# Designing a nanobody against DndE

How can a binder grip a surface where opposite charges sit side by side? This largely helical site on the DNA sulfur modification protein DndE, from the Terrabacteria group, mixes glutamates, lysines and arginines with leucines and tyrosines. A nanobody must cover the nonpolar patches while leaving nearby charges with either a partner or access to water. Every structure and outcome described here is computed, not measured.

Target sequence: MVFKLKTSKETMRVFNDISANIHLQPFALAKIAIALSIRESAELDADSFNTDTDGLELNRQTITGEYDDLFKALIINKNGCDLSEEEYFPKYLKAHLDRGAKLLYAEYKYSGSNFYNHLANLDRSI

Starting nanobody: DVQLQESGGGLVQAGGSLRLSCAASGSISKFYAIGWWRQAPGKEREFVARITRSGRIALADSVKGRFTISIDSAENTLALQMNRLKPEDTAVYYCFAYLNTEYWGQGTQVTVSS

Folding the sequences together gives this model.
Amino acid sequence: MVFKLKTSKETMRVFNDISANIHLQPFALAKIAIALSIRESAELDADSFNTDTDGLELNRQTITGEYDDLFKALIINKNGCDLSEEEYFPKYLKAHLDRGAKLLYAEYKYSGSNFYNHLANLDRSI
Amino acid sequence: DVQLQESGGGLVQAGGSLRLSCAASGSISKFYAIGWWRQAPGKEREFVARITRSGRIALADSVKGRFTISIDSAENTLALQMNRLKPEDTAVYYCFAYLNTEYWGQGTQVTVSS
């Protein structure tokens, strides 16, 4: 059973950049990223599942925490069929995390001076 | 591996209009963000406008109400319609896309004369 997840190198770069400017911790950014990816209407594709593991090492309890059952239920519902623990956490949750980091970075980096307002709007859209 | 090519720049009178286009070597729908930045002489590159993959549009305050950003899916191009141009809009305009890293075009010159 896997209780740790390694993000892509890009996800690490994204979270480090955002953390330096906004003072949100990687575990908070991880939750936001996963939520954004679950809400994304497009399904995960092959590229989403082929991200590297050269990034941050995060514990399951710090990534999802008290929301783990909720994230699992949402991901299974979006997938359309059940997932084993070895599929859910190291595969699907990682894919959503790495895709979500890209979605979050697109809003963060290219929002000009109003990122906090954009982040608040993203939160309301989740 | 992603290439971006801007077009439509030129010289225009103040109050005039220009339409910039950016052609991408791959499907524009795959980018997480695509947009425009500009750089005036002696100044830092500044944000102009972008569209995210979910369709969220952001514009710099200095261009709101004058500039419109859009994607033509059939042509696989990004466009920037620039209306009521001012001398302050004079800059090199860069197409920008985000996928696995940041990609930039070569830039196109826009010059707005008094």

Numbering runs sequentially along each chain rather than following an antibody scheme. All mutations are in the binder, and each step is made on the running best and compared with it.

## Step 1: R50Y+L99W

R50, in CDR2, forms a salt bridge with target E107, lies against target Y110 and hydrogen-bonds to its backbone. L99, in CDR3, bonds to target K102 through its own backbone.

Predicted binding is reduced, and the starting design remains the running best. Y50 keeps the Y110 contacts and reaches target S111, but the salt bridge is gone, and W99 only grazes the target without the backbone bond. Either loss could explain the decline.

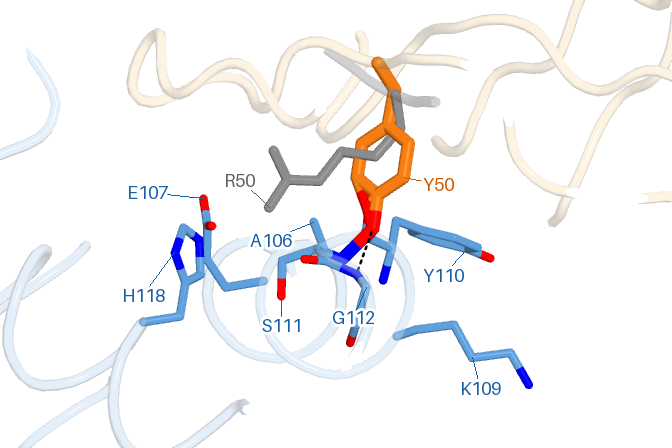
R50Y near target E107, Y110 and S111, with the old side chain gray, the new one orange and target residues blue. Dashes in these pictures mark polar contacts in a single prediction; the description keeps to bonds found in a majority of the models.

## Step 2: R56A+N100D

R56, in CDR2, rests against target L122 and hydrogen-bonds to target S125. N100, in CDR3, brushes target E10 and K102.

Predicted binding is essentially unchanged, so neither mutation is kept. A56 gives up the arginine's contacts, D100 stays marginal, and binder R50 gains a hydrogen bond to target S111. The long reach of R56 may be dispensable, although compensating effects could hide its value.

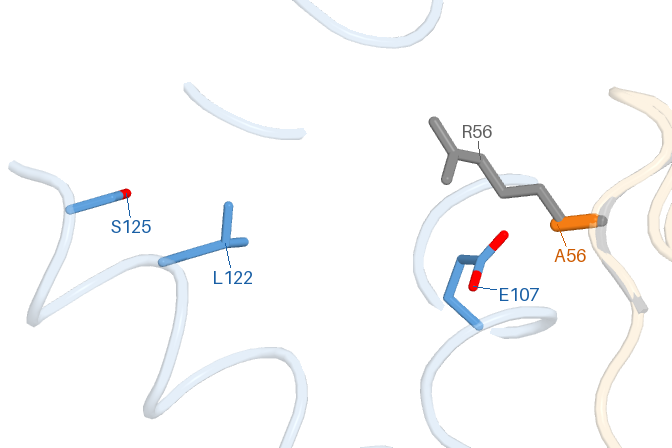
R56A with target E107, L122 and S125.

## Step 3: Y32N+F96G

Y32, in CDR1, lies across target R99, K102 and L103, while F96, in CDR3, meets target Y110.

The variant scores far below the running best and is dropped. It cannot be placed reliably on the target, so its contacts are unknown. Removing both rings probably costs substantial nonpolar contact, and glycine may also loosen the base of CDR3.

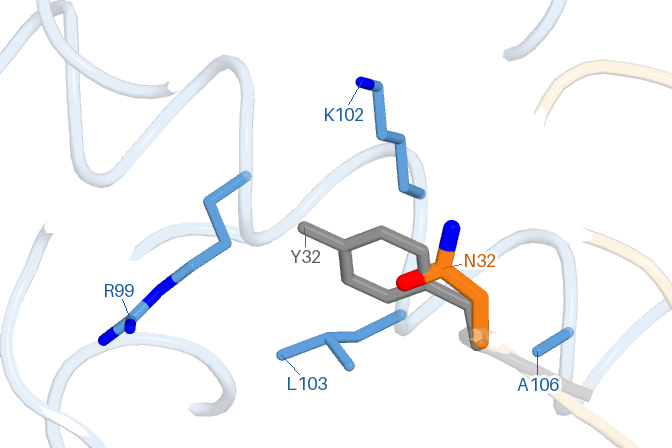
Y32N with target R99, K102, L103 and A106.

## Step 4: T52K+N100Q

T52, in CDR2, sits against target A106 and hydrogen-bonds to target E107. Binder N100 lies at the fringe of the interface.

Predicted affinity decreases sharply, and the pair is discarded. No dependable model of the complex emerges. Lysine might seem a natural partner for E107, but it may be too long for a space that threonine fills neatly. An effect of N100Q cannot be excluded.

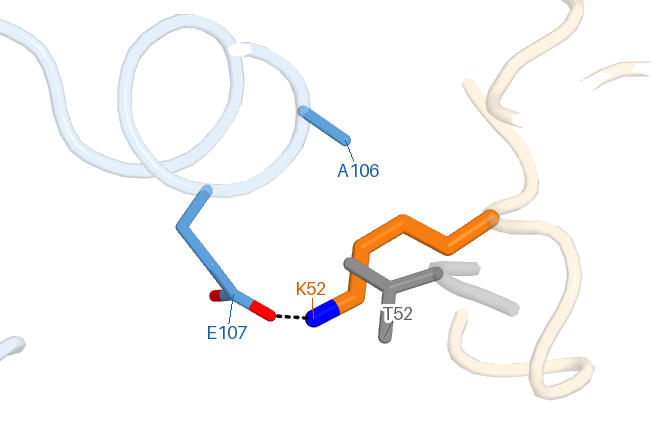
T52K beside target A106 and E107.

## Step 5: F31L+N100D

F31, in CDR1, has no persistent contact with the target, and N100 only skims target E10 and K102.

This design is expected to be a stronger binder and becomes the running best. L31 also stays clear of the target, D100 just brushes E10, and binder A33 loses contact with target A106. These contacts do not explain the gain. N100D also appeared in step 2, but with another partner, so neither mutation can take sole credit.

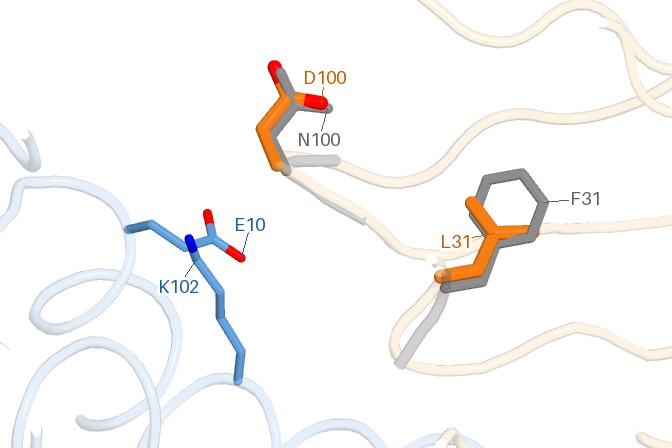
F31L and N100D, with target E10 and K102.

## Step 6: R56S+F96Y

In the running best, R56 now forms a salt bridge with target E107 but also approaches the positive charge of target R39. F96 contacts target Y110.

Predicted binding is improved, and both mutations are carried forward. S56 lightly touches E107, Y96 has no lasting target contact, and binder S54 gains a hydrogen bond to E107. Binder R50 loses its bonds to E107 and the Y110 backbone. Relief of repulsion near R39 may contribute, but the neutral result with R56A in step 2 argues against it being the whole explanation.

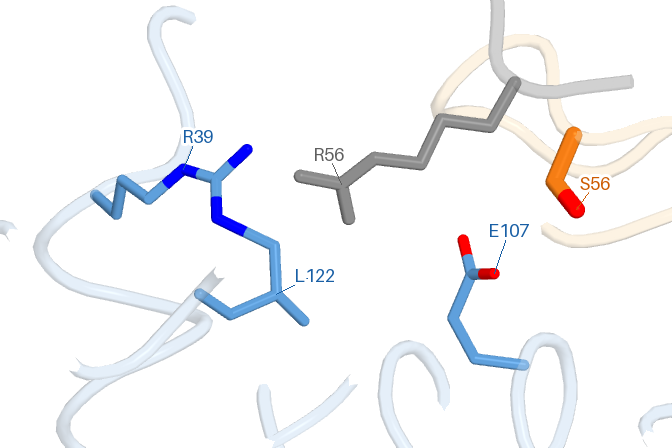
R56S with target R39, E107 and L122.

## Step 7: R53V+Y98W

R53, in CDR2, pairs with target E40 and lies against target L103, despite the like charge of target R99 nearby. Y98, in CDR3, nestles among target E10, K102 and Y105, hydrogen-bonding to E10.

The result scores far below the running best and is set aside, with its position on the target uncertain. Valine cannot form the salt bridge, and tryptophan is bulkier than tyrosine and lacks its hydroxyl. Either could unsettle the interface.

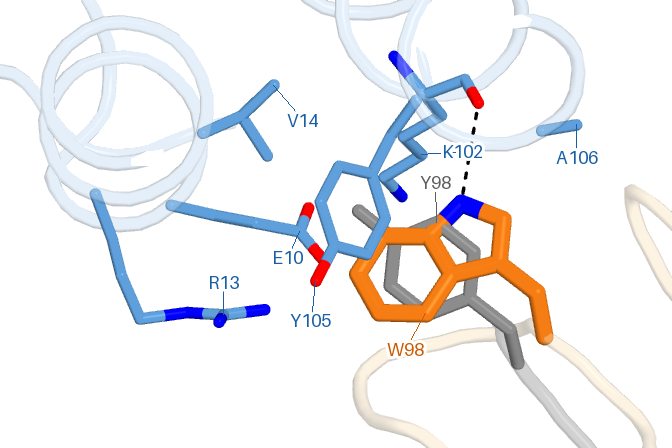
Y98W among target E10, R13, K102 and Y105.

## Step 8: L99D+D100E

These CDR3 neighbors make only glancing contacts, L99 with target K102 and D100 with target E10.

Predicted affinity decreases, so the running best stands. E100 gains a salt bridge with K102, but D99 makes no regular target contact and binder Y98 no longer lies snugly against E10. An exposed salt bridge competes with water and may be worth too little to offset a disturbed loop.

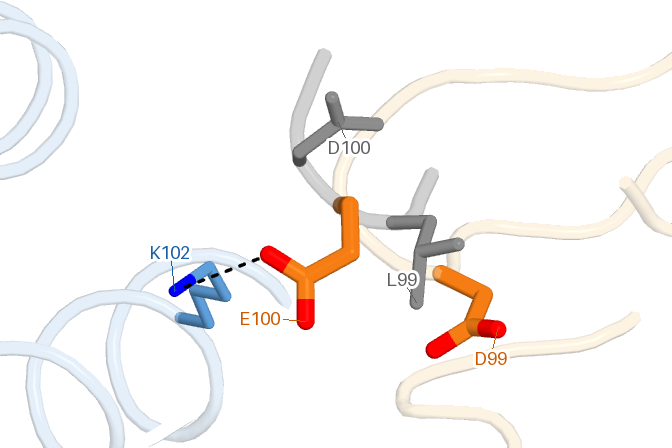
L99D and D100E, with target K102.

## Step 9: S54R+Y98F

S54, in CDR2, hydrogen-bonds to target E107. Y98 bonds to target E10 and lies against E10, K102 and Y105.

The variant is expected to be a weaker binder and is not retained. F98 keeps K102 and Y105 but loses E10, suggesting a role for the tyrosine hydroxyl. R54 reaches target E107 and L122 while bringing positive charge close to target R39. Both changes are plausible liabilities.

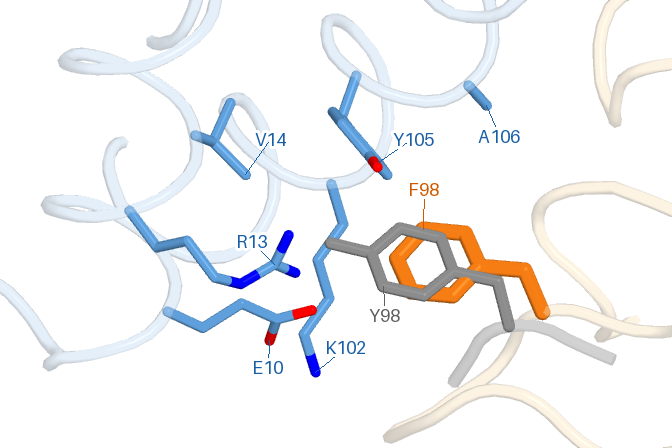
Y98F with target E10, K102 and Y105.

## Step 10: R50I

Without its earlier bonds, R50 now only skirts target A106, E107, Y110 and S111.

Predicted affinity increases greatly, and I50 joins the running best. The isoleucine settles against Y110, as does binder A58. Framework residue W37 shifts from Y110 to target K109, which binder Y96 also meets, while S54 loses its bond to E107.

This single mutation earns the credit. A compact hydrophobic group probably suits the Y110 ring better than an unpaired charge, which is costly to shield from water. The larger tyrosine in step 1 came with L99W and replaced an arginine that still had its salt bridge.

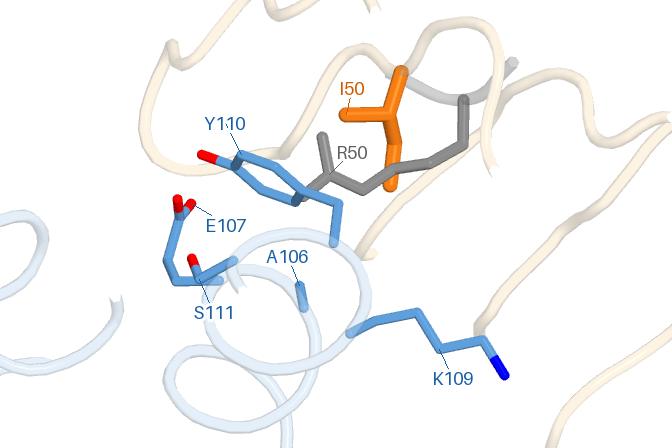
R50I with target A106, E107, K109, Y110 and S111.

## Step 11: L99T

Binder L99 has just a faint contact with target K102.

Predicted binding is greatly reduced, and leucine stays. T99 touches K102 just as lightly, but binder E102 loses its salt bridge with target R13 and its contacts with target Y105. A regained bond from S54 to target E107 does not compensate. The effect appears indirect: leucine may support a CDR3 shape that positions E102.

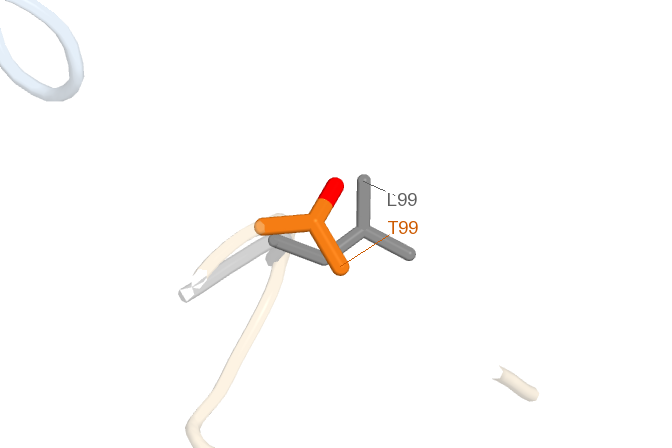
L99T, with no target residue near enough to be drawn.

## Step 12: E102I

Binder E102, in CDR3, forms salt bridges with target R13 and K109, and both rests against and hydrogen-bonds to target Y105.

The mutant scores far below the running best and is rejected. The prediction finds no convincing arrangement of the complex. Isoleucine can supply neither the charge nor the hydrogen bond, so this polar cluster probably depends on the carboxylate.

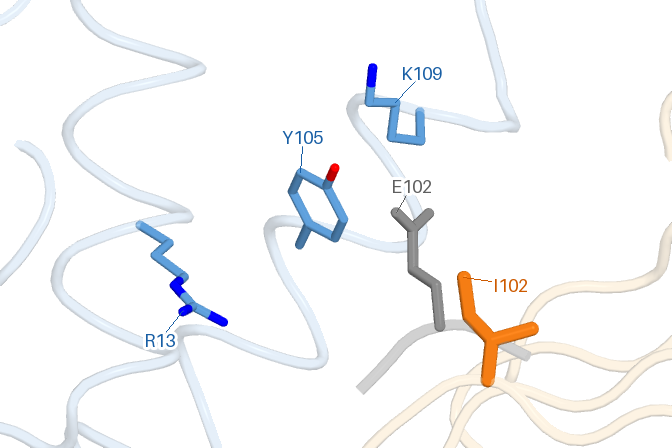
E102I with target R13, Y105 and K109.

## Step 13: Y32H+R53T

Y32 covers target R99, K102 and L103. R53 shares the L103 contact and forms a salt bridge with target E40.

This design is expected to be a much weaker binder and goes no further. Its docking is too uncertain to interpret. Histidine offers a smaller, more polar ring, and threonine lacks arginine's reach and charge. The result echoes steps 3 and 7, though neither position is tested alone.

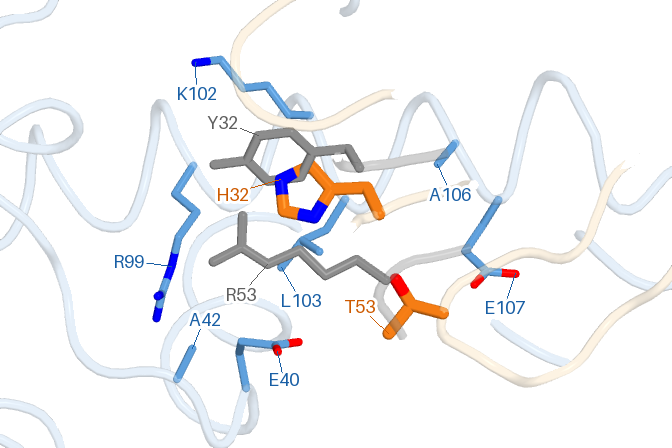
Y32H and R53T, with target E40, R99, K102 and L103.

## Step 14: A58S+E102H

A58, in CDR2, touches target Y110, while binder E102 links target R13, Y105 and K109.

Predicted affinity decreases steeply, and neither mutation is adopted. S58 gains a hydrogen bond to the Y110 backbone, but H102 loses the salt bridges and scarcely reaches Y105. Binder W37 and Y96 leave K109, and framework F47 leaves Y110. Given step 12, the missing carboxylate is the likelier cause.

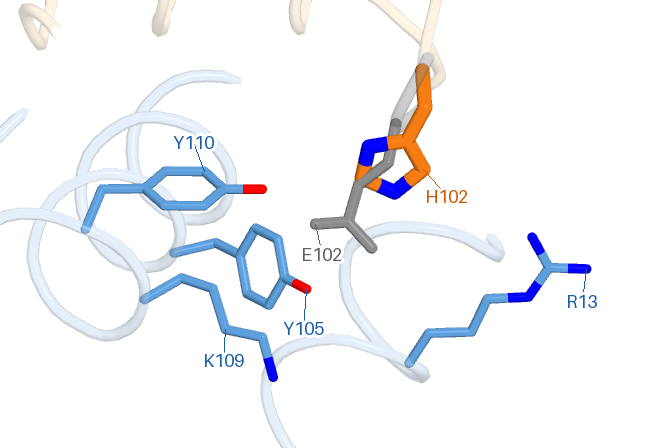
E102H with target R13, Y105, K109 and Y110.

## Step 15: L99Y

L99 lies at the edge of the interface, brushing target K102.

The variant scores below the running best, which keeps its leucine. Y99 gains a hydrogen bond to target D47, but binder E102 loses its salt bridge with target R13. As with threonine, changing position 99 seems to disturb a more valuable interaction farther along the loop.

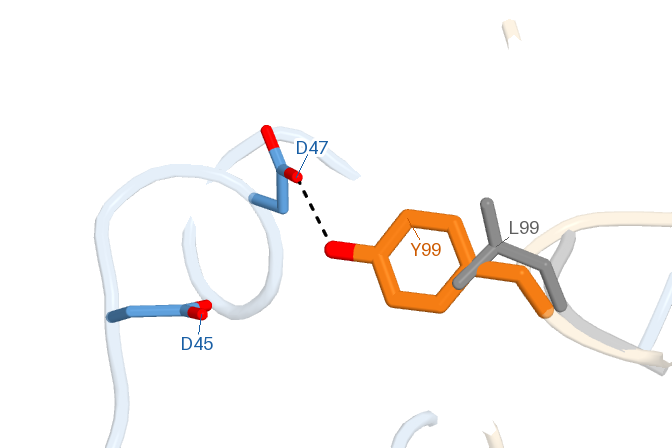
L99Y near target D45 and D47.

## Step 16: T101D+E102Y

T101, in CDR3, grazes target E10. Binder E102 bonds to target R13, Y105 and K109.

Predicted binding is strongly reduced, and the pair is not kept. D101 has no consistent target contact, and Y102 only skims Y105 and K109. Binder W37 and Y96 again lose K109, and new hydrogen bonds from S54 to target E107 and Y96 to target Y110 are not enough. Loss of the glutamate fits the other results here, though D101 may contribute.

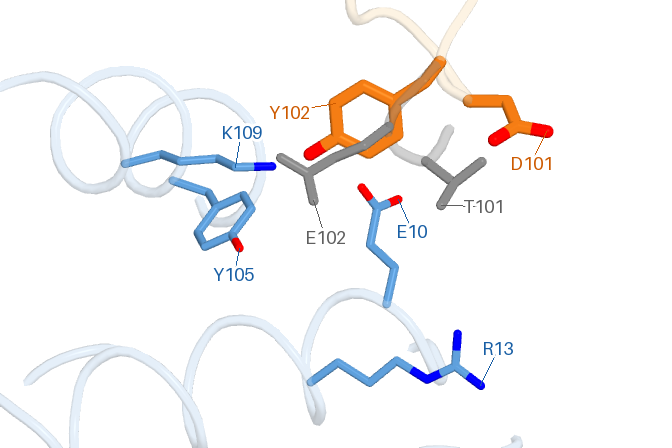
T101D and E102Y, with target E10, R13, Y105 and K109.

## The final design

The best design comes from step 10 and carries F31L+R50I+R56S+F96Y+N100D. It scores far above the start, and its interface is predicted with confidence.

Final nanobody: DVQLQESGGGLVQAGGSLRLSCAASGSISKLYAIGWWRQAPGKEREFVAIITRSGSIALADSVKGRFTISIDSAENTLALQMNRLKPEDTAVYYCYAYLDTEYWGQGTQVTVSS

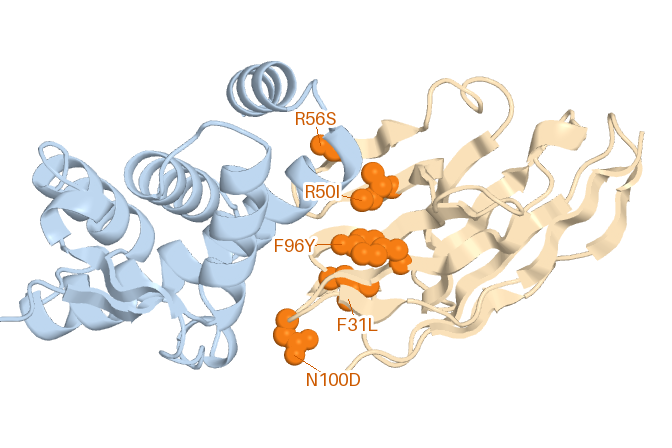
The final complex, with the target pale blue, the binder pale orange and side chains that differ from the start as orange spheres.

## What this target wants from a binder

The predictions favor nonpolar contact around target Y110, supplied by binder I50 alongside F47 and A58, with W37 and Y96 against target K109. They also favor glutamate at binder position 102, facing target R13, Y105 and K109, and leucine at 99, probably to support the loop. Positions 50, 99 and 102 have the clearest evidence because each is tested alone.

Paired mutations suggest keeping binder Y32 over target R99, K102 and L103, R53 beside target E40, and Y98 with its hydroxyl toward target E10. Small polar residues appear to suit target E107: in the final model, binder T52 and S56 both hydrogen-bond to it, and S56 also bonds to Y110.

The predictions argue against neutral replacements for binder E102 and, more tentatively, against lysine at 52 or added positive charge near target R39. They also disfavor gaining a peripheral bond at the expense of the contacts CDR3 already makes.